Scientist: The target is an ABM domain-containing protein: MEQAARERITLVEVLERTAPFPVFTATVQAAVQRLESEGVSSLLSIQFHARPDDTEVGVVITFADSRQVMEHIRRISSWPEFKALLGVAKPVDVRVYGRLGEEAQAWLRTMNVVSKVFESPVAGFVR

The starting minibinder is: SELEIATRIAKEFLENIKKNNPEWYEEVIKKAEETKKETEGLSKDEQLRKILRTIFYHTFFNLN

This is the structural model for those sequences.
């Protein structure tokens, strides 16, 4: 298995939408647009999926490694676009794919939203 | 320890928020103080964990 695939961290999240769908959509789009325009290299990909008739929101986030998780959250920790997400959604569940370093583990475990950790890669690649 | 690491991370987040968004910082501190009062009956470590959870909850979307 490629070293890069072995180090990759993927977070699969469930949020609960707490605002009307158009407000939620606009808020998320602003946050994602800023991430894209800033050219944040610590974040490999981020995807939000939601439906207007359901408050369940799916999020998939991929980082190159656990250090990049911490770099990302430090970078955006004061961004108003991410503060605004607190007004439109709340976290429900996080499933972790990959092996977190001490800092990311401490941060995520403290929030008490992690339902499962899949630490041991078996196979994969990155194009 | 994990609690010591989480405390250091929370301090870093609070310092960054205070520098860049003082009104948001005040909101987070207010919530953390409320948690502290609500948890005075717990052990010091348990109380600290709850306080840290409050701080991190208000920064959870940093994953995004």
């Amino acid at each position: 298995m490629e070293q890069a695939a072995r180090e990759r961290i993927t977070l699969v999240e469930v949020l609960e939408r707490t605002a009307p769908f158009p407000v939620f959509t606009a808020t998320v789009q602003a946050a994602v647009q800023r991430l894209e325009s800033e050219g944040v290299s610590s974040l490999l990909s981020i995807q939000f999926h939601a439906r207007p008739d359901d408050t369940e929101v799916g999020v998939v986030i991929t980082f190159a490694d656990s250090r990049q998780v911490m770099e990302h959250i430090r970078r955006i920790s004061s961004w108003p676009e991410f503060k605004a997400l607190l007004g439109v959604a709340k976290p429900v569940d996080v499933r972790v794919y990959g092996r977190l370093g001490e800092e990311a583990q401490a941060w995520l475990r403290t929030m008490n939203v992690v339902s499962k950790v899949f630490e041991s890669p078996v196979a994969g690649f990155v194009r | 320890s994990e609690l010591e690491i989480a405390t250091r991370i929370a301090k870093e987040f609070l310092e960054n928020i205070k520098k860049n968004n003082p009104e948001w910082y005040e909101e987070v501190i207010k919530k953390a103080e409320e948690t502290k009062k609500e948890t005075e009956g717990l052990s010091k470590d348990e109380q600290l964990r709850k306080i840290l959870r409050t701080i991190f909850y208000h920064t959870f979307f940093n994953l995004n």

Colleague: All structures and shifts in binding here are computed predictions, unconfirmed by measurement.

Scientist: What does Glu2Asn/Glu27Val do to the binder?

Colleague: Glu2 rests on target Ala106 and forms a salt bridge with target Arg109, while Glu27 pairs with target Lys83. The variant is predicted to be harmful. Asn2 only grazes the target and Val27 has no stable contact, so losing both charge pairs probably matters. The start remains our reference.

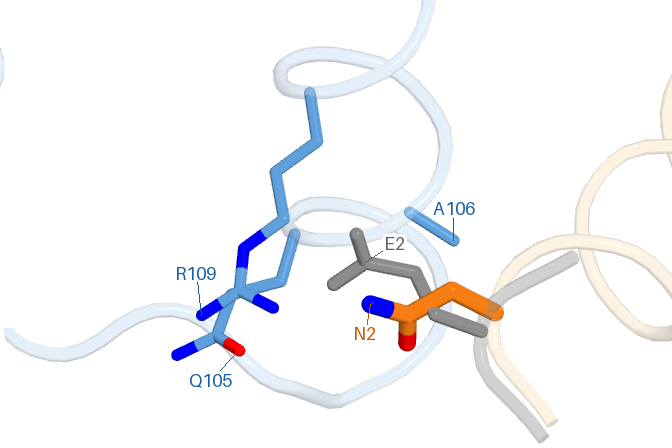
Glu2Asn near target Ala106 and Arg109, with the old side chain gray, the new one orange and target residues blue. Throughout, dashed lines are the polar contacts of just the one model drawn; the discussion ignores those that don't recur across predictions.

Scientist: And Asn21Gln/Asn62Gly?

Colleague: Both sit in loops, Asn21 brushing target Lys83 and Asn62 lying against target Ile76. This pair is predicted to be helpful and becomes the reference. Gln21 reaches target Ser78, while Gly62 holds no lasting contact. Glutamine's length or glycine's flexibility could be responsible.

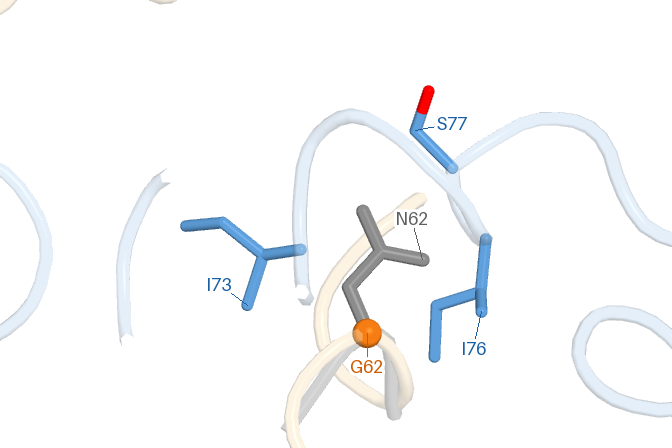
Asn62Gly near target Ile73, Ile76 and Ser77.

Scientist: What about Trp24Phe/His58Lys?

Colleague: Trp24, in helix 2, covers target Ser77, Ser78 and Lys83; His58, in helix 3, skims target Leu86. The change is predicted to be harmful. Phe24 keeps only Lys83, and Lys58 stays marginal. The smaller ring or the added charge may be the cost.

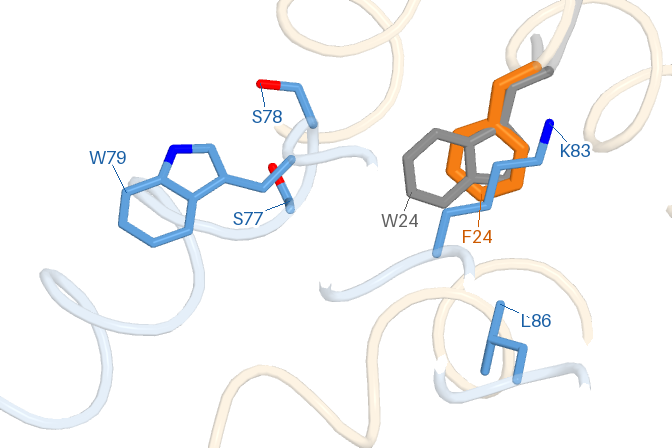
Trp24Phe near target Ser77, Ser78 and Lys83.

Scientist: How does Ile5Asn/Trp24Met fare?

Colleague: Ile5, in helix 1, lies against target Glu102, Glu103 and Ala106, and Trp24 against the target's two serines and Lys83. Replacing both is predicted to be very harmful. Met24 meets target Ser78, Trp79 and Lys83, but Asn5 hardly engages. Binder Phe13 and Phe56 also lose target Trp107 and Met111, respectively, suggesting looser hydrophobic packing.

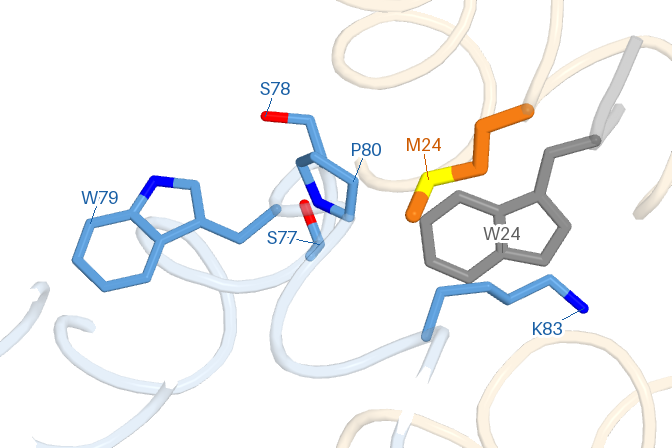
Trp24Met near target Ser78, Trp79 and Lys83.

Scientist: And Glu12Asp/Gly62Tyr?

Colleague: Glu12, in helix 1, pairs with target Arg74; Gly62 has no regular partner. These mutations are predicted to be harmless but bring no gain, so the reference stays. Asp12 preserves the salt bridge, apparently despite its shorter reach, and Tyr62 meets target Trp107.

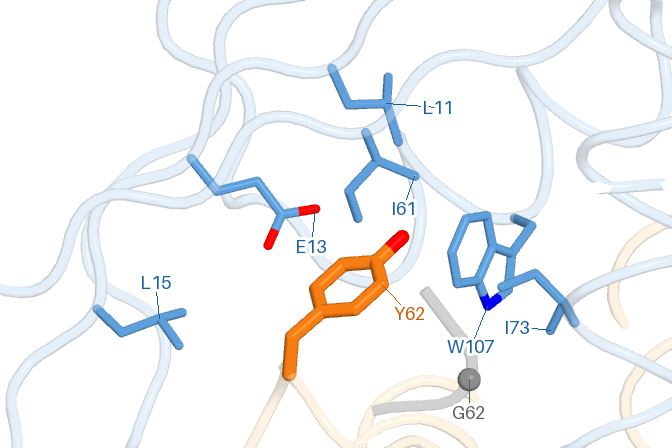
Gly62Tyr near target Leu15, Ile73 and Trp107, with the old binder overlaid on the new pose.

Scientist: What happens with Arg53Leu/Gly62Leu?

Colleague: Arg53, in helix 3, touches target Thr110, Met111 and Asn112 and hydrogen-bonds to the Thr110 backbone; Gly62 is unengaged. The result is predicted to be harmful. Leu53 retains only Met111, while Leu62 finds a hydrophobic target patch including Pro91, Val94 and Trp107. That packing may not repay the lost arginine contacts.

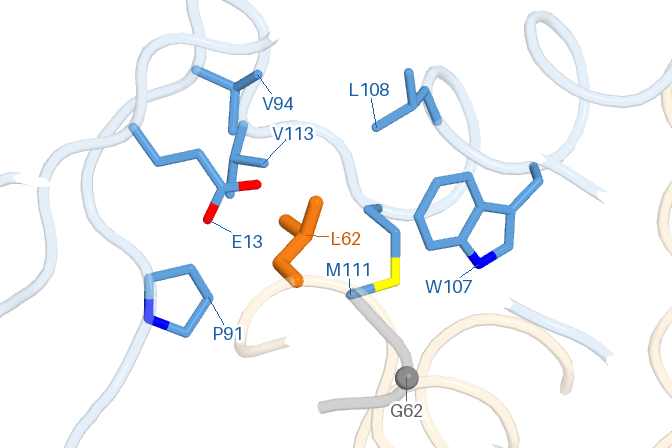
Gly62Leu near target Pro91, Val94 and Trp107, with the old binder overlaid on the new pose.

Scientist: And Trp24Leu/Gly62Asn?

Colleague: Trp24 spans target Ser77, Ser78 and Lys83, and Gly62 lacks a partner. This variant is predicted to be very harmful. Leu24 holds only Lys83, and Asn62 touches target Met111. Leucine probably covers too little surface, though restoring the asparagine may contribute.

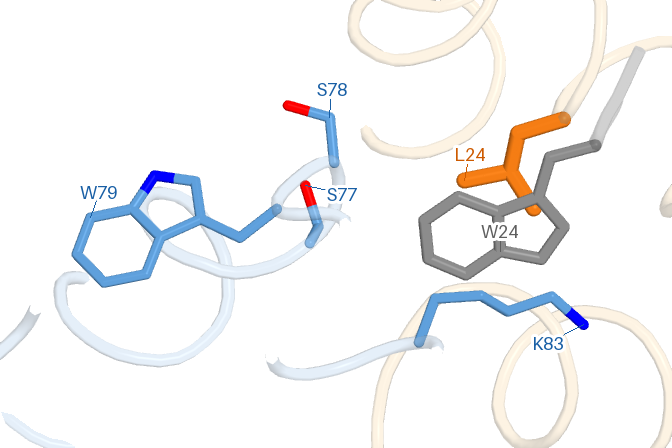
Trp24Leu near target Ser77, Ser78 and Lys83.

Scientist: What of Glu12Arg/Trp24Gln?

Colleague: Glu12 bridges to target Arg74, and Trp24 covers the same serines and lysine. The combination is predicted to be harmful. Arg12 switches to target Glu103, Gln24 keeps only target Lys83, and binder Phe13 leaves target Trp107. The new salt bridge seemingly cannot offset those losses.

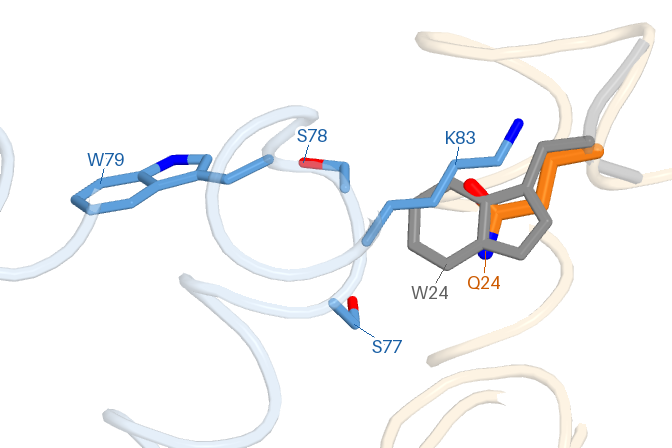
Trp24Gln near target Ser77, Ser78 and Lys83.

Scientist: And Trp24Phe/Gly62Asn?

Colleague: Again Trp24 starts on target Ser77, Ser78 and Lys83, with Gly62 free. The pair is predicted to be harmful. Phe24 loses both serines, and Asn62 finds no stable partner. The penalty is smaller than with Trp24Leu/Gly62Asn, suggesting that an aromatic ring replaces tryptophan better than leucine does.

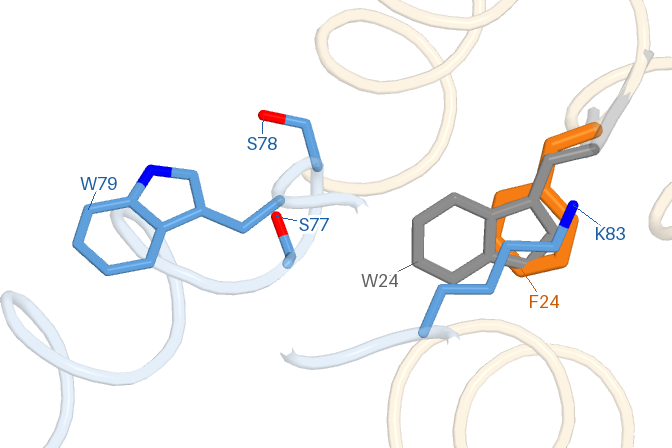
Trp24Phe near target Ser78, Trp79 and Lys83.

Scientist: How about Phe13Tyr/Gly62Val?

Colleague: Phe13, in helix 1, nestles among target Ile73, Arg74, Ser77 and Trp107; Gly62 makes no lasting contact. This is predicted to be harmful. Tyr13 keeps only Ser77, and Val62 stays unengaged. The added hydroxyl may fit poorly in this partly hydrophobic site.

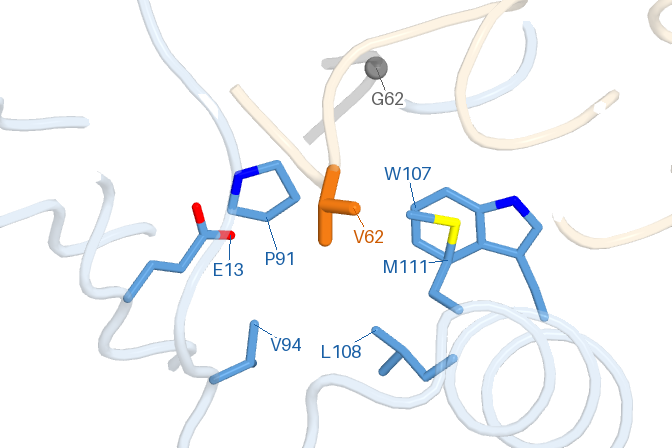
Gly62Val near target Pro91, Val94 and Trp107, with the old binder overlaid on the new pose.

Scientist: And Phe13Leu/Tyr57Leu?

Colleague: Phe13 has those same four partners, and Tyr57, in helix 3, touches target Pro91 and Met111. The variant is predicted to be helpful and becomes the reference. Leu13 keeps target Ile73 and Arg74, and Leu57 keeps Met111. Binder Ile9 gains target Trp107, binder Ile17 gains target Ser77, and binder Arg53 hydrogen-bonds to the Met111 backbone. Smaller side chains may let their neighbours settle closer, though neither mutation can be credited alone.

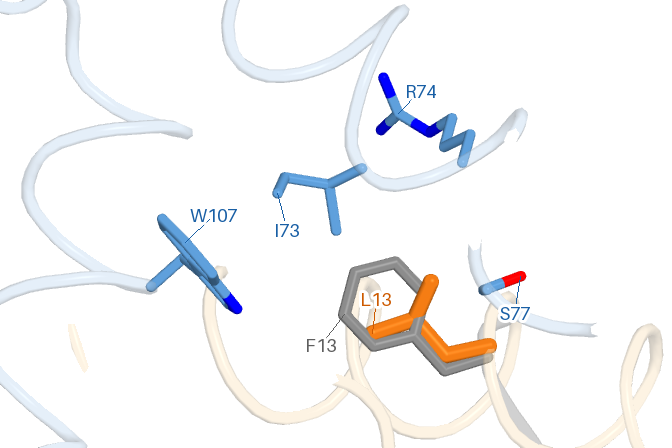
Phe13Leu near target Ile73, Arg74, Ser77 and Trp107.

Scientist: What does Glu2Asp/Ile17Thr do?

Colleague: Both lie in helix 1, Glu2 contacting target Ala106 and Arg109, and Ile17 target Ser77 and Ser78. Together they are predicted to be harmful. Asp2 keeps its contacts, salt bridge included, while Thr17 only brushes Ser77. Lost packing at position 17 is the likelier cause.

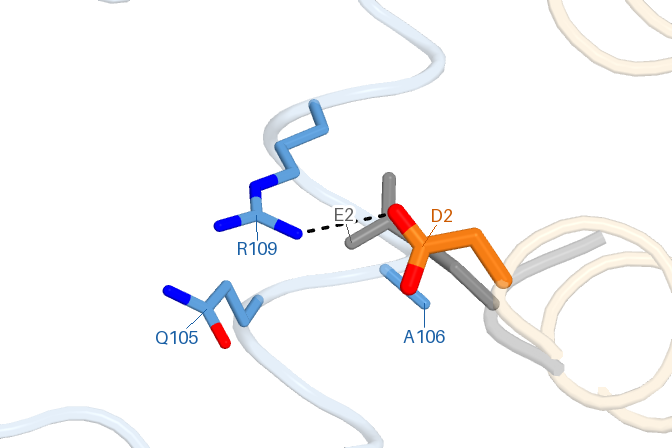
Glu2Asp near target Gln105, Ala106 and Arg109.

Scientist: And Lys30Ala/Leu63Ile?

Colleague: Lys30, in helix 2, has no stable contact, and Leu63, in the tail, grazes target Leu86 and Lys90. The swap is predicted to be harmless, leaving the reference unchanged. Ile63 settles against target Glu13, Val94 and Trp107; the contacts do not explain why no gain follows.

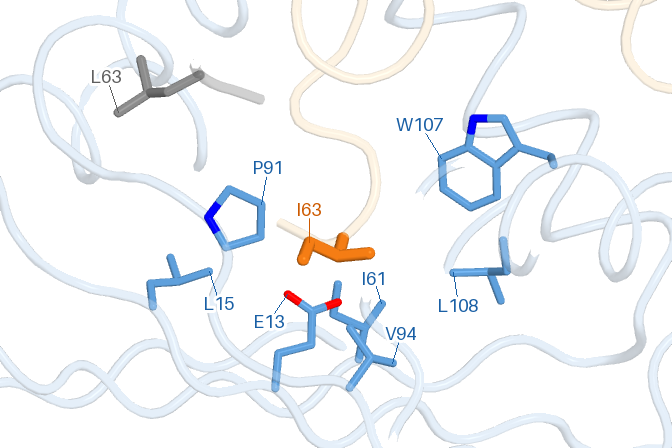
Leu63Ile near target Glu13, Val94 and Trp107, with the old binder overlaid on the new pose.

Scientist: What about Trp24Phe/His58Val?

Colleague: Trp24 still covers target Ser77, Ser78 and Lys83, and His58 skims target Leu86. This variant is predicted to be harmless, though it is not kept. Phe24 again holds only Lys83, and Val58 remains peripheral. The cost of losing the serines apparently depends on the accompanying mutations.

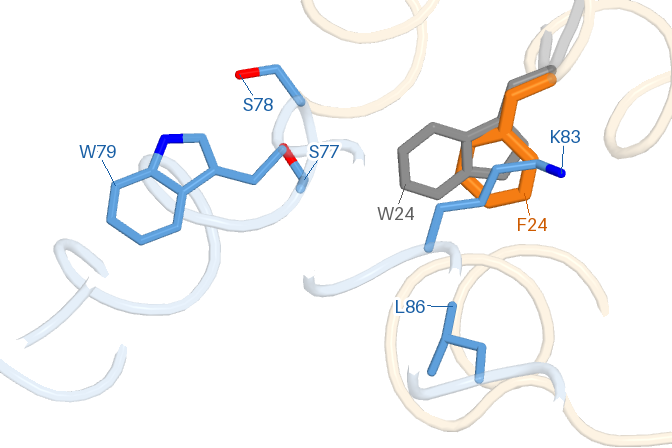
Trp24Phe near target Ser78, Lys83 and Leu86.

Scientist: And Leu13Ile/Trp24Phe?

Colleague: Leu13 touches target Ile73 and Arg74, and Trp24 its usual three partners. The pair is predicted to be harmless, and the reference stands. Ile13 shifts to target Ser77, and Phe24 meets target Lys83 and Leu86. Both stay hydrophobic, perhaps trading contacts about evenly.

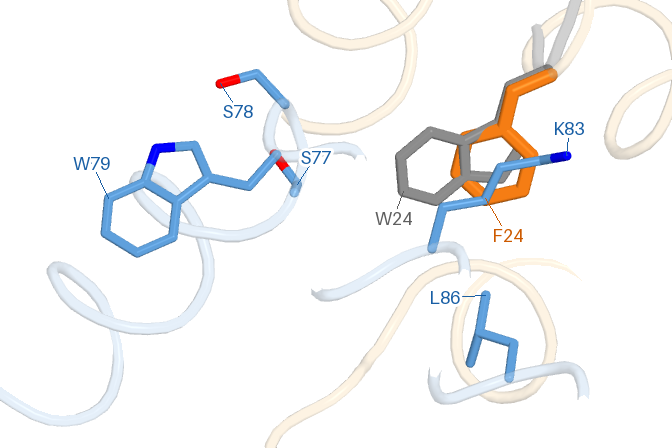
Trp24Phe near target Ser77, Lys83 and Leu86.

Scientist: How does Arg49Lys/Gly62Lys fare?

Colleague: Arg49, in helix 3, just reaches target Thr110, and Gly62 now brushes target Leu86 and Pro91. The change is predicted to be very harmful. Lys49 grazes Thr110, Lys62 grazes target Glu13, and binder Phe61 loses target Leu15. A charge may disturb the tail's hydrophobic packing, but these contacts hardly explain so large an effect.

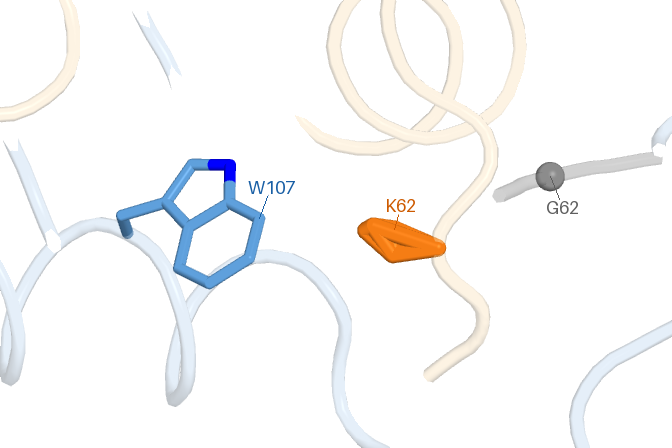
Gly62Lys with target Trp107.

Scientist: And Ala6Leu/Ile9Tyr?

Colleague: In helix 1, Ala6 lightly touches target Ala106 and Thr110, while Ile9 sits against target Met70, Glu103 and Trp107. Enlarging both is predicted to be harmful. Both new side chains contact Trp107, and Tyr9 hydrogen-bonds to the Met70 backbone. However, binder Ile5 loses target Glu102 and Ala106, and binder Arg8 loses its salt bridge to Glu103. The bulk may displace the helix.

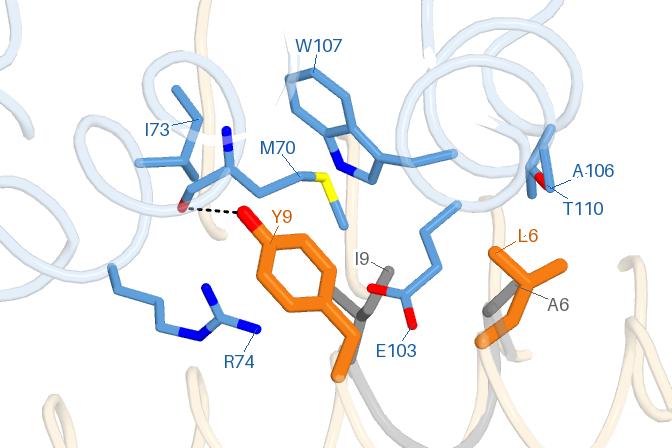
Ala6Leu/Ile9Tyr near target Met70, Ala106 and Trp107.

Scientist: What of Ile17Ser/Trp24Met?

Colleague: Both original residues cover target Ser77 and Ser78, with Trp24 also on target Lys83. This is predicted to be harmful. Ser17 scarcely reaches Ser78, and Met24 keeps Ser78 and Lys83 but not Ser77. Thinner packing over the serines is a plausible reason.

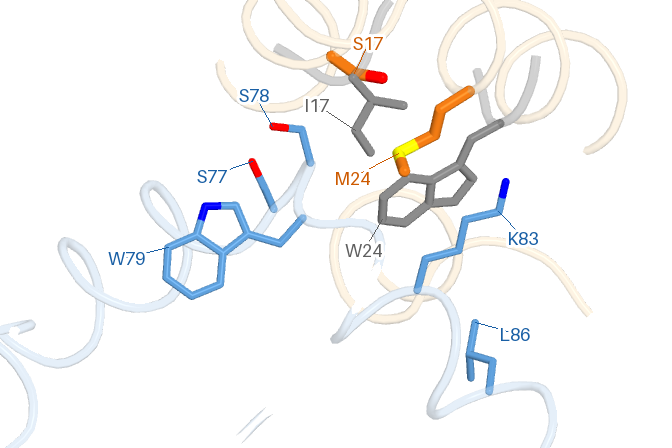
Ile17Ser/Trp24Met near target Ser77, Ser78 and Lys83.

Scientist: And Ile5Tyr/Trp24Thr?

Colleague: Ile5 rests on target Glu102, Glu103 and Ala106, and Trp24 on the target's serines and Lys83. The variant is predicted to be very harmful. Tyr5 hydrogen-bonds to Glu102 and Thr24 to Lys83, but they give up Ala106 and both serines, and binder Arg8 loses its salt bridge. Hydrogen bonds, which compete with water, probably compensate poorly.

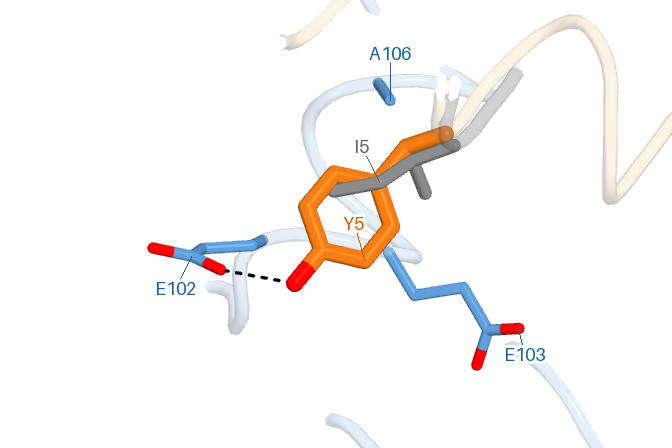
Ile5Tyr near target Glu102, Glu103 and Ala106.

Scientist: Which design comes out best overall?

Colleague: The one carrying Phe13Leu/Asn21Gln/Tyr57Leu/Asn62Gly, which is predicted to bind better than the start, with a confidently modelled interface: SELEIATRIAKELLENIKKNQPEWYEEVIKKAEETKKETEGLSKDEQLRKILRTIFLHTFFGLN

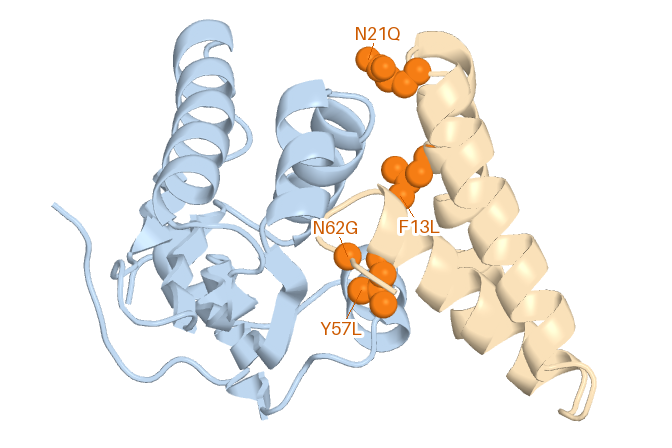
The final complex, with the target pale blue, the binder pale orange and side chains that differ from the start as orange spheres.

Scientist: So what does this target want from a binder?

Colleague: The predictions favor a hydrophobic centre, with binder Ile9, Leu13, Phe56, Leu57 and Phe60 covering target Met70, Ile73, Ile76, Trp107 and Met111. Leucines at binder positions 13 and 57 are jointly preferred to the original aromatics. The predictions also favor isoleucine at 5 and 17, and tryptophan at 24 over target Ser77, Ser78 and Lys83, with phenylalanine sometimes tolerated.

Around that centre, binder Glu2, Arg8, Glu12 and Glu27 complement target Arg109, Glu103, Arg74 and Lys83, respectively, and binder Arg53 bonds to the target backbone. In the binder's loops, Gln21 with Gly62 is favored.

Because mutations come in pairs, individual blame is uncertain. Still, the predictions argue against removing salt bridges, placing polar residues at 5 or 17, using nonaromatic residues at 24, enlarging 6 and 9 together, and putting lysines at both 49 and 62. Extra tail contacts bring no evident predicted gain.